A nanobody against a CheW-like domain-containing protein

A tryptophan on a β-strand, beside the face of a helix, was the landmark of this site on a CheW-like domain-containing protein from Deinococci. All structures and binding outcomes described here were computed, not measured.

The target sequence, possibly one domain of the protein, was: MDAIRGEATVAGRRGVLVADERVGLVWEAAVAVGEFKELVEHCGLGNLLEVSDSSGSYRAMARRWWVLPLGDEMLVRIALERVMAA

The starting nanobody, numbered sequentially rather than by an antibody scheme, was: QVQLQESGGGLVQAGGSLRLSCAASGRTFGINLMGWYRQAPGKERELVATITSNGYADYADSVRGRFTIARDNAKNTVYLQMNSLNPEDTAVYYCNAFRVYQGEPGFDDYWGQGTQVTVSS

Predicted structure:
Amino acid sequence: MDAIRGEATVAGRRGVLVADERVGLVWEAAVAVGEFKELVEHCGLGNLLEVSDSSGSYRAMARRWWVLPLGDEMLVRIALERVMAA
Amino acid sequence: QVQLQESGGGLVQAGGSLRLSCAASGRTFGINLMGWYRQAPGKERELVATITSNGYADYADSVRGRFTIARDNAKNTVYLQMNSLNPEDTAVYYCNAFRVYQGEPGFDDYWGQGTQVTVSS
């Protein structure tokens, strides 16, 4: 039972957060094909991502991703794991 | 692993045309995006054109309307048709193939050796 949590910005890009029953917190966005590679490389290098949603701002790491071509865009789903500061 | 072999570069006069080819071999299943980048002397490498596995093409503004990217999935080959060339198109052109592993961490980013395109005035 997946539920949309709401709009969220990850690394300065708008998308939506979804609570996926099997995966956990997932960010979804439609990304222009020309920007897709840079986004995936940034996430895949283990960078901490700045996340802003209705609860505030926090840092997360991308743990898994899925991509699907959708016309002139790539639909990207990114499983996020929140990183807790000490 | 994936090997990319470019061909078709050379010397051409302004206003002329060239067609670049990039043949991919090896473990080519699942490549999401192929494309062409170029690098002129003293400049950073820049995106020229990309094409998705389902055939959607996108172009840099500087080449839109003059260049056409096409993909032949049966041959694992991508082409760049370059028309109305001008001296500012002079660069080494690199083929790129990009693959994301679905539902897992990781990606592959493959580059060819490059092919020189020189446009004389």

The tryptophan was target W65, and the helix presented V33, F36, K37, V40 and E41. The binder's CDR3 spanned helix and strand, while CDR2 reached target V33, P69, G71 and D72. Each variant was made from the best design so far, called the reference, and compared with it.

The Q102W form of the binder was predicted to grip the target less tightly than the starting design. In CDR3, Q102 had rested against target W66 and hydrogen-bonded to the backbone of V67. The variant could not be placed reliably, but a bulky indole may have been unable to reproduce that polar contact.

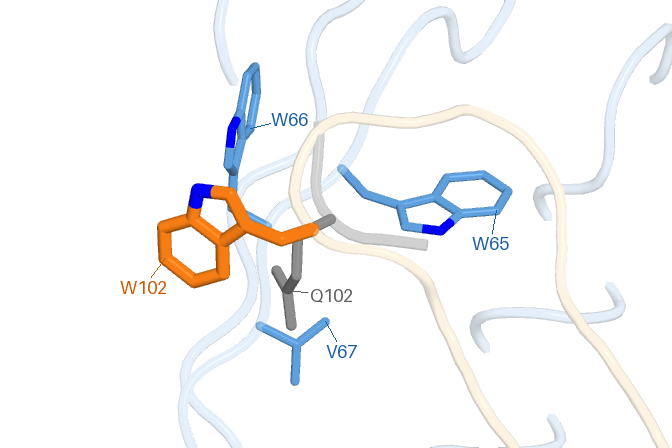
Q102W beside target W65, W66 and V67, with the old side chain gray, the new one orange and the target's residues blue. Throughout, dashed lines are the polar contacts of just the one model drawn; some don't hold up in repeat predictions, and the text doesn't count them.

The binder bearing P105L was predicted to stick far better than the reference. This CDR3 proline had only grazed target R63 and W65, whereas leucine lay against both and reached G44 and A62. Binder Y101 and E104 gained backbone hydrogen bonds to W65, and binder F107 settled against it, although binder N54 drew away from target P69. A larger nonpolar side chain and a freer backbone probably helped the loop fit around the tryptophan. P105L was carried forward.

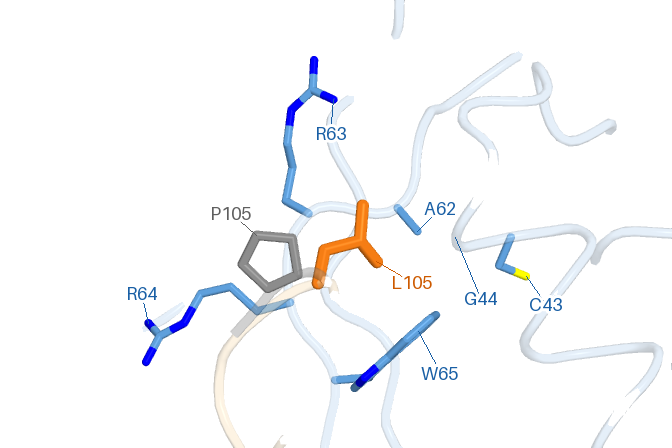
P105L among target G44, A62, R63 and W65.

When Y56R was modeled, the complex was greatly destabilized. The CDR2 tyrosine had covered target loop residues G71 and D72, and no dependable arrangement emerged with arginine. Despite the nearby acid, this loop seemed to suit a flat ring better than a flexible cation.

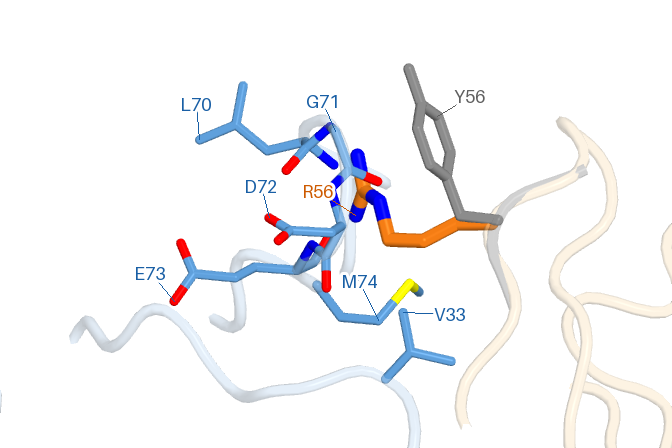
Y56R, laid onto the earlier pose, near target V33, G71 and D72.

Predicted affinity for Q102A/L105I was severely compromised. These CDR3 edits removed the glutamine that bonded to target V67 and moved the branch point of the side chain lying against target A62, R63 and W65. The resulting geometry was uncertain, and either edit could have been responsible.

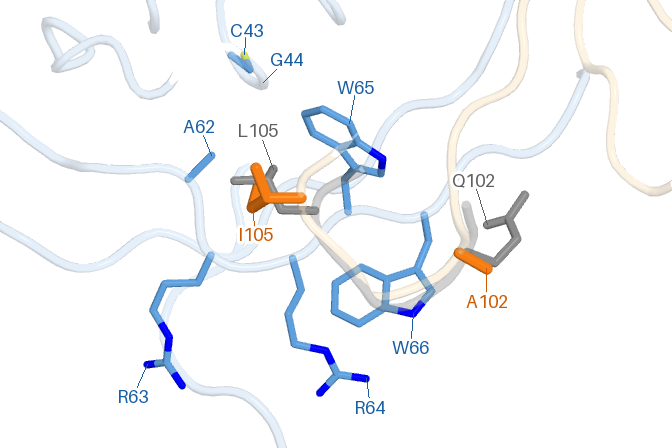
Q102A/L105I with target G44, A62, R63, W65 and W66.

Swapping in L33Y/G103L gave a much weaker predicted binder. In CDR1, L33 had touched target F36, while G103 in CDR3 had made backbone hydrogen bonds with target R64 and W65. Added bulk might have crowded either place, but the edits were not separated and the model gave no trustworthy contacts.

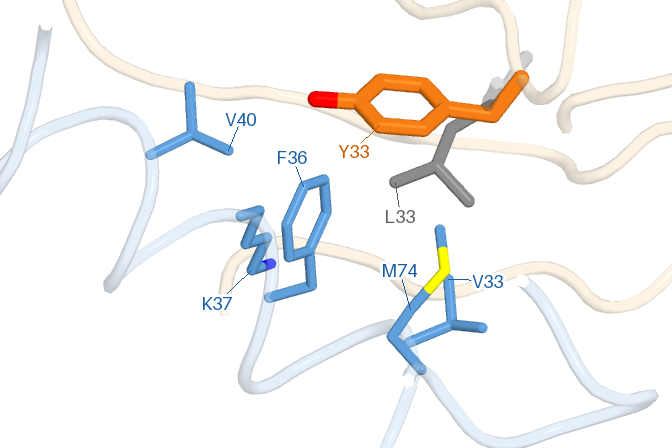
L33Y near target V33, F36, K37 and M74.

The Q102W form, now made with L105 present, was predicted to grip far less tightly than the reference. Binder Q102 had still bonded to the backbone of target V67, and tryptophan again left the complex poorly defined. The improved packing nearby evidently did not compensate.

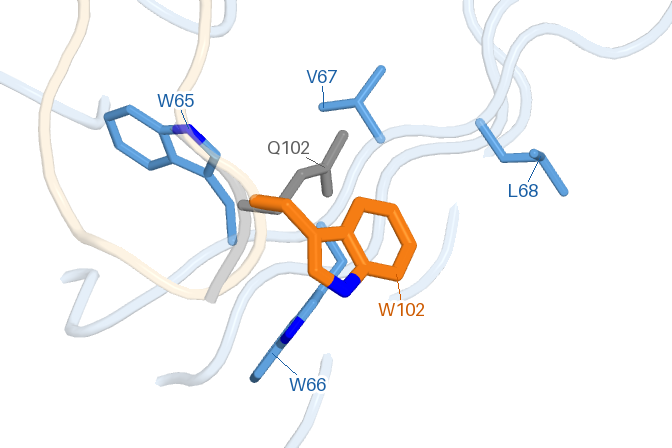
Q102W beside target W65, W66, V67 and L68.

The binder bearing V100A was expected to stick about as well as the reference. The CDR3 valine had contacted target F36, V40, W65 and V67, and alanine kept only F36 and V40. Binder G103 also lost its bond to target R64, and binder F107 its contact with W65. In possible compensation, binder N32 met target F36 and binder N96 hydrogen-bonded to target K37. The edit was not kept.

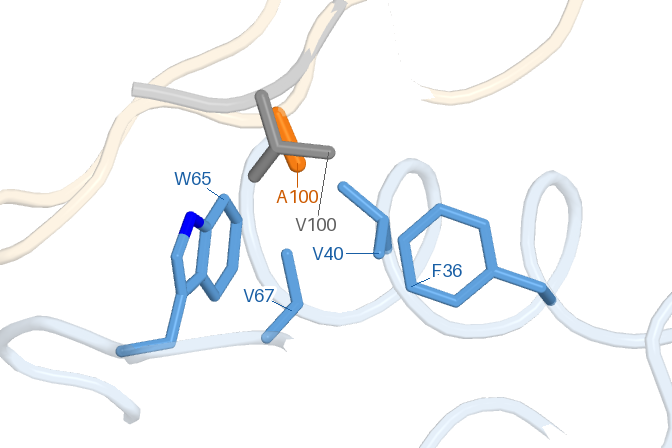
V100A between target F36, V40, W65 and V67.

When F98Y was modeled, the complex was strongly destabilized. In CDR3, F98 had lain across target F36, K37, V40 and E41. Tyrosine added only a hydroxyl, yet no reliable binding geometry was found, suggesting that this helix patch had little room or no partner for the polar group.

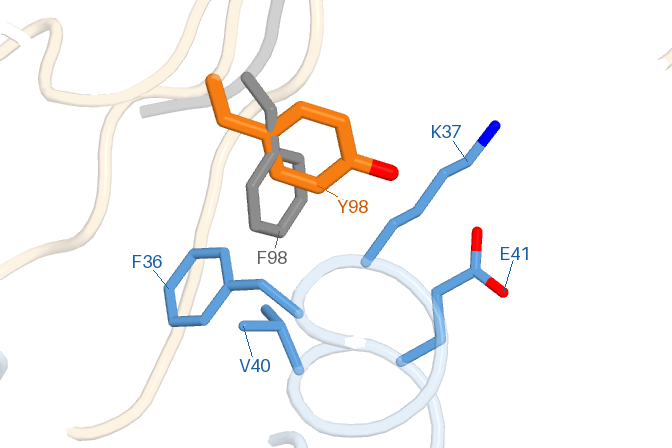
F98Y against target F36, K37, V40 and E41.

Computed affinity for N32G/T50S fell sharply. In CDR1, N32 had only brushed target F36, V67 and M74, and in CDR2, T50 had leaned on target V33. Glycine could have loosened its loop, and serine lacked a methyl group for packing, but with the variant's placement unresolved, these modest contacts did not explain so large a loss.

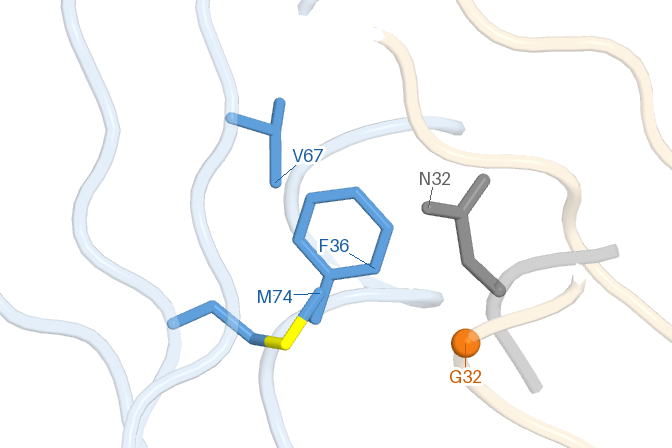
N32G near target F36, V67 and M74.

With Y101W/D109E swapped into CDR3, the nanobody ended up a far weaker predicted binder. Its Y101 had made a backbone hydrogen bond to target W65, and its D109 a salt bridge with target K37, close to the like-charged E41. The new contacts were uncertain. A larger ring might have displaced the loop, or a longer acid might have upset the spacing of the charges.

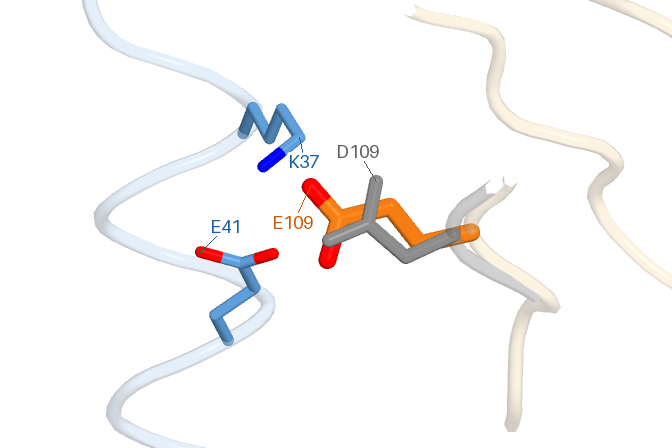
D109E, laid onto the earlier pose, with target K37 and E41.

The E104T form was predicted to grip more tightly than the reference. This CDR3 position kept its backbone hydrogen bond to target W65 and added a bond joining the two main chains. Binder L105 exchanged contact with target G44 for R64, and binder G106 lost a backbone bond to W65. Threonine favors extended conformations, which may have helped the loop pair with the strand. E104T joined P105L in the reference.

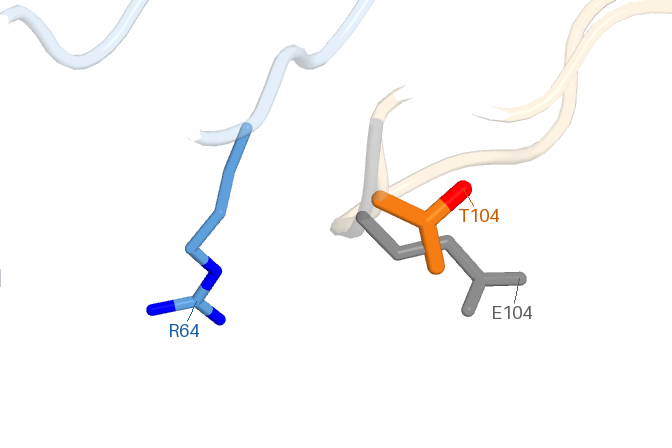
E104T beside target R64.

The binder bearing F107Y was predicted to stick about as well as the reference. The CDR3 ring still met target V40, E41, G44 and W65, losing only L45. Unlike position 98, this position apparently had room for a hydroxyl. The reference retained phenylalanine.

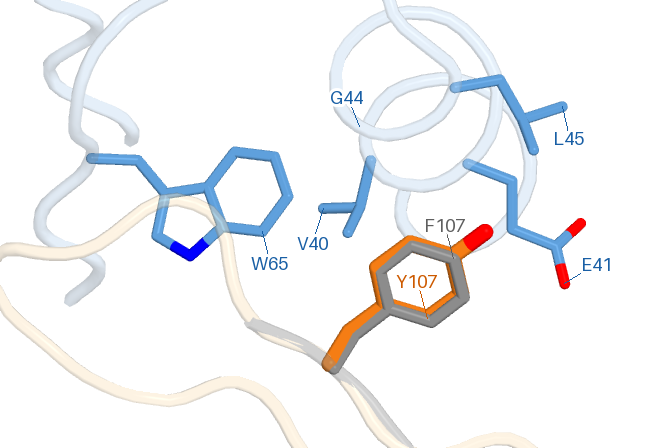
F107Y among target V40, E41, G44, L45 and W65.

Modeling G103R left the complex greatly destabilized. Binder G103 had paired its backbone with that of target W65, and the arginine variant found no convincing fit. Together with the earlier variant containing leucine here, this suggested a need for glycine's small size or unusual backbone angles.

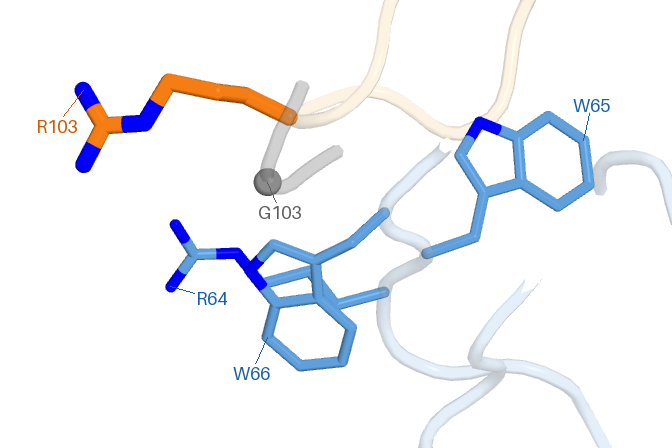
G103R beside target R64, W65 and W66.

Predicted affinity for F98R/D109N was badly compromised. The pair replaced the ring on the target helix with a cation and neutralized the partner of target K37. Lost packing, repulsion from K37 and the missing salt bridge were all plausible causes, and the uncertain structure could not distinguish them.

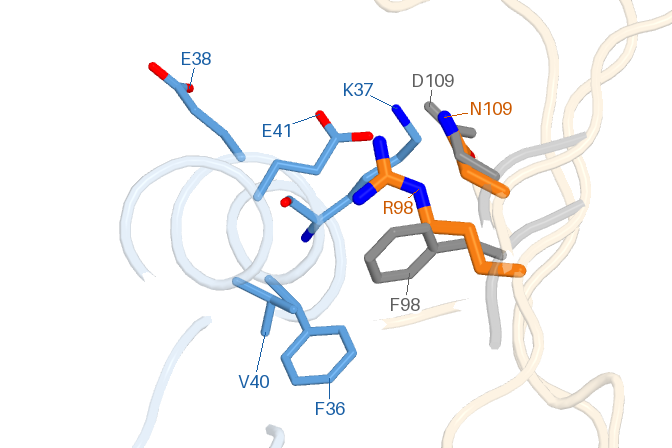
F98R/D109N, laid onto the earlier pose, with target F36, K37, V40 and E41.

Swapping in F98Q alone produced a much weaker binder in the prediction. Glutamine yielded no credible arrangement to replace the ring's contacts with target F36, K37, V40 and E41. Every replacement tried here was more polar than phenylalanine, consistent with a preference for a wholly nonpolar ring.

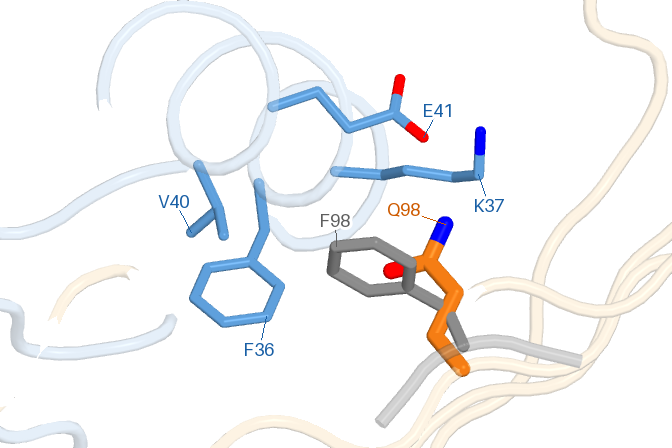
F98Q, laid onto the earlier pose, against target F36, K37, V40 and E41.

The N54L/G106S form was predicted to grip more tightly than the reference. Before and after, binder position 54 in CDR2 only skimmed target P69, and position 106 in CDR3 only skimmed target W65. Binder T104 lost a hydrogen bond to W65 but kept its main-chain pairing. The contacts did not explain the gain, and neither edit could be credited alone. Both were carried forward.

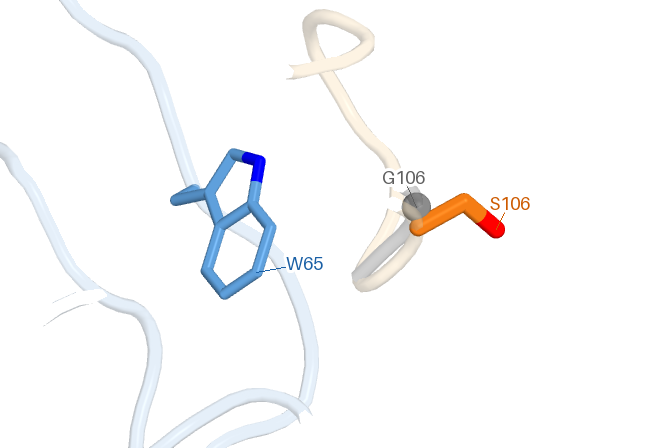
G106S beside target W65.

The best design overall, N54L/E104T/P105L/G106S, had a confidently modeled interface and was predicted to bind far better than the start. Its sequence was: QVQLQESGGGLVQAGGSLRLSCAASGRTFGINLMGWYRQAPGKERELVATITSLGYADYADSVRGRFTIARDNAKNTVYLQMNSLNPEDTAVYYCNAFRVYQGTLSFDDYWGQGTQVTVSS

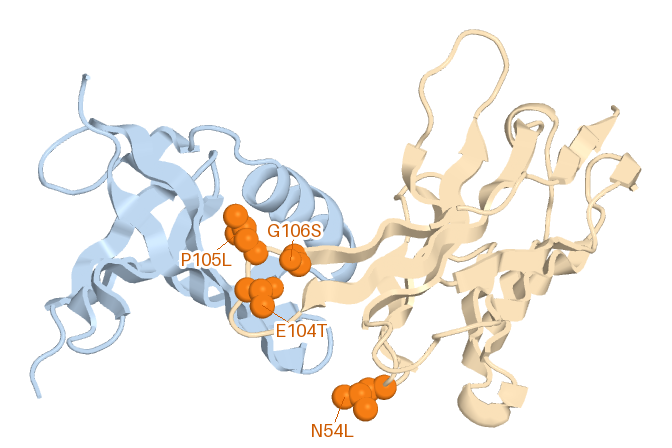
The whole final complex, with the target pale blue, the binder pale orange and the side chains of N54L/E104T/P105L/G106S as orange spheres.

The predictions favored a CDR3 that paired with the target strand at W65 and surrounded that tryptophan with nonpolar side chains. On the binder, this meant glutamine at 102 for the backbone of target V67, glycine at 103, threonine at 104 and, above all, leucine in place of proline at 105. The target helix was best served by binder F98 and an aromatic ring at 107, with binder D109 opposite target K37, while the target loop favored binder Y56. Binder L54 and S106 were supported only as a pair, and V100A and F107Y were each tolerated.

The predictions argued against polar replacements at binder position 98, tryptophan at 102, and arginine at 56 or 103. Edits at binder positions 32, 33, 50, 101 and 109, like Q102A and L105I, fared badly only as members of pairs, so their individual costs remained unknown.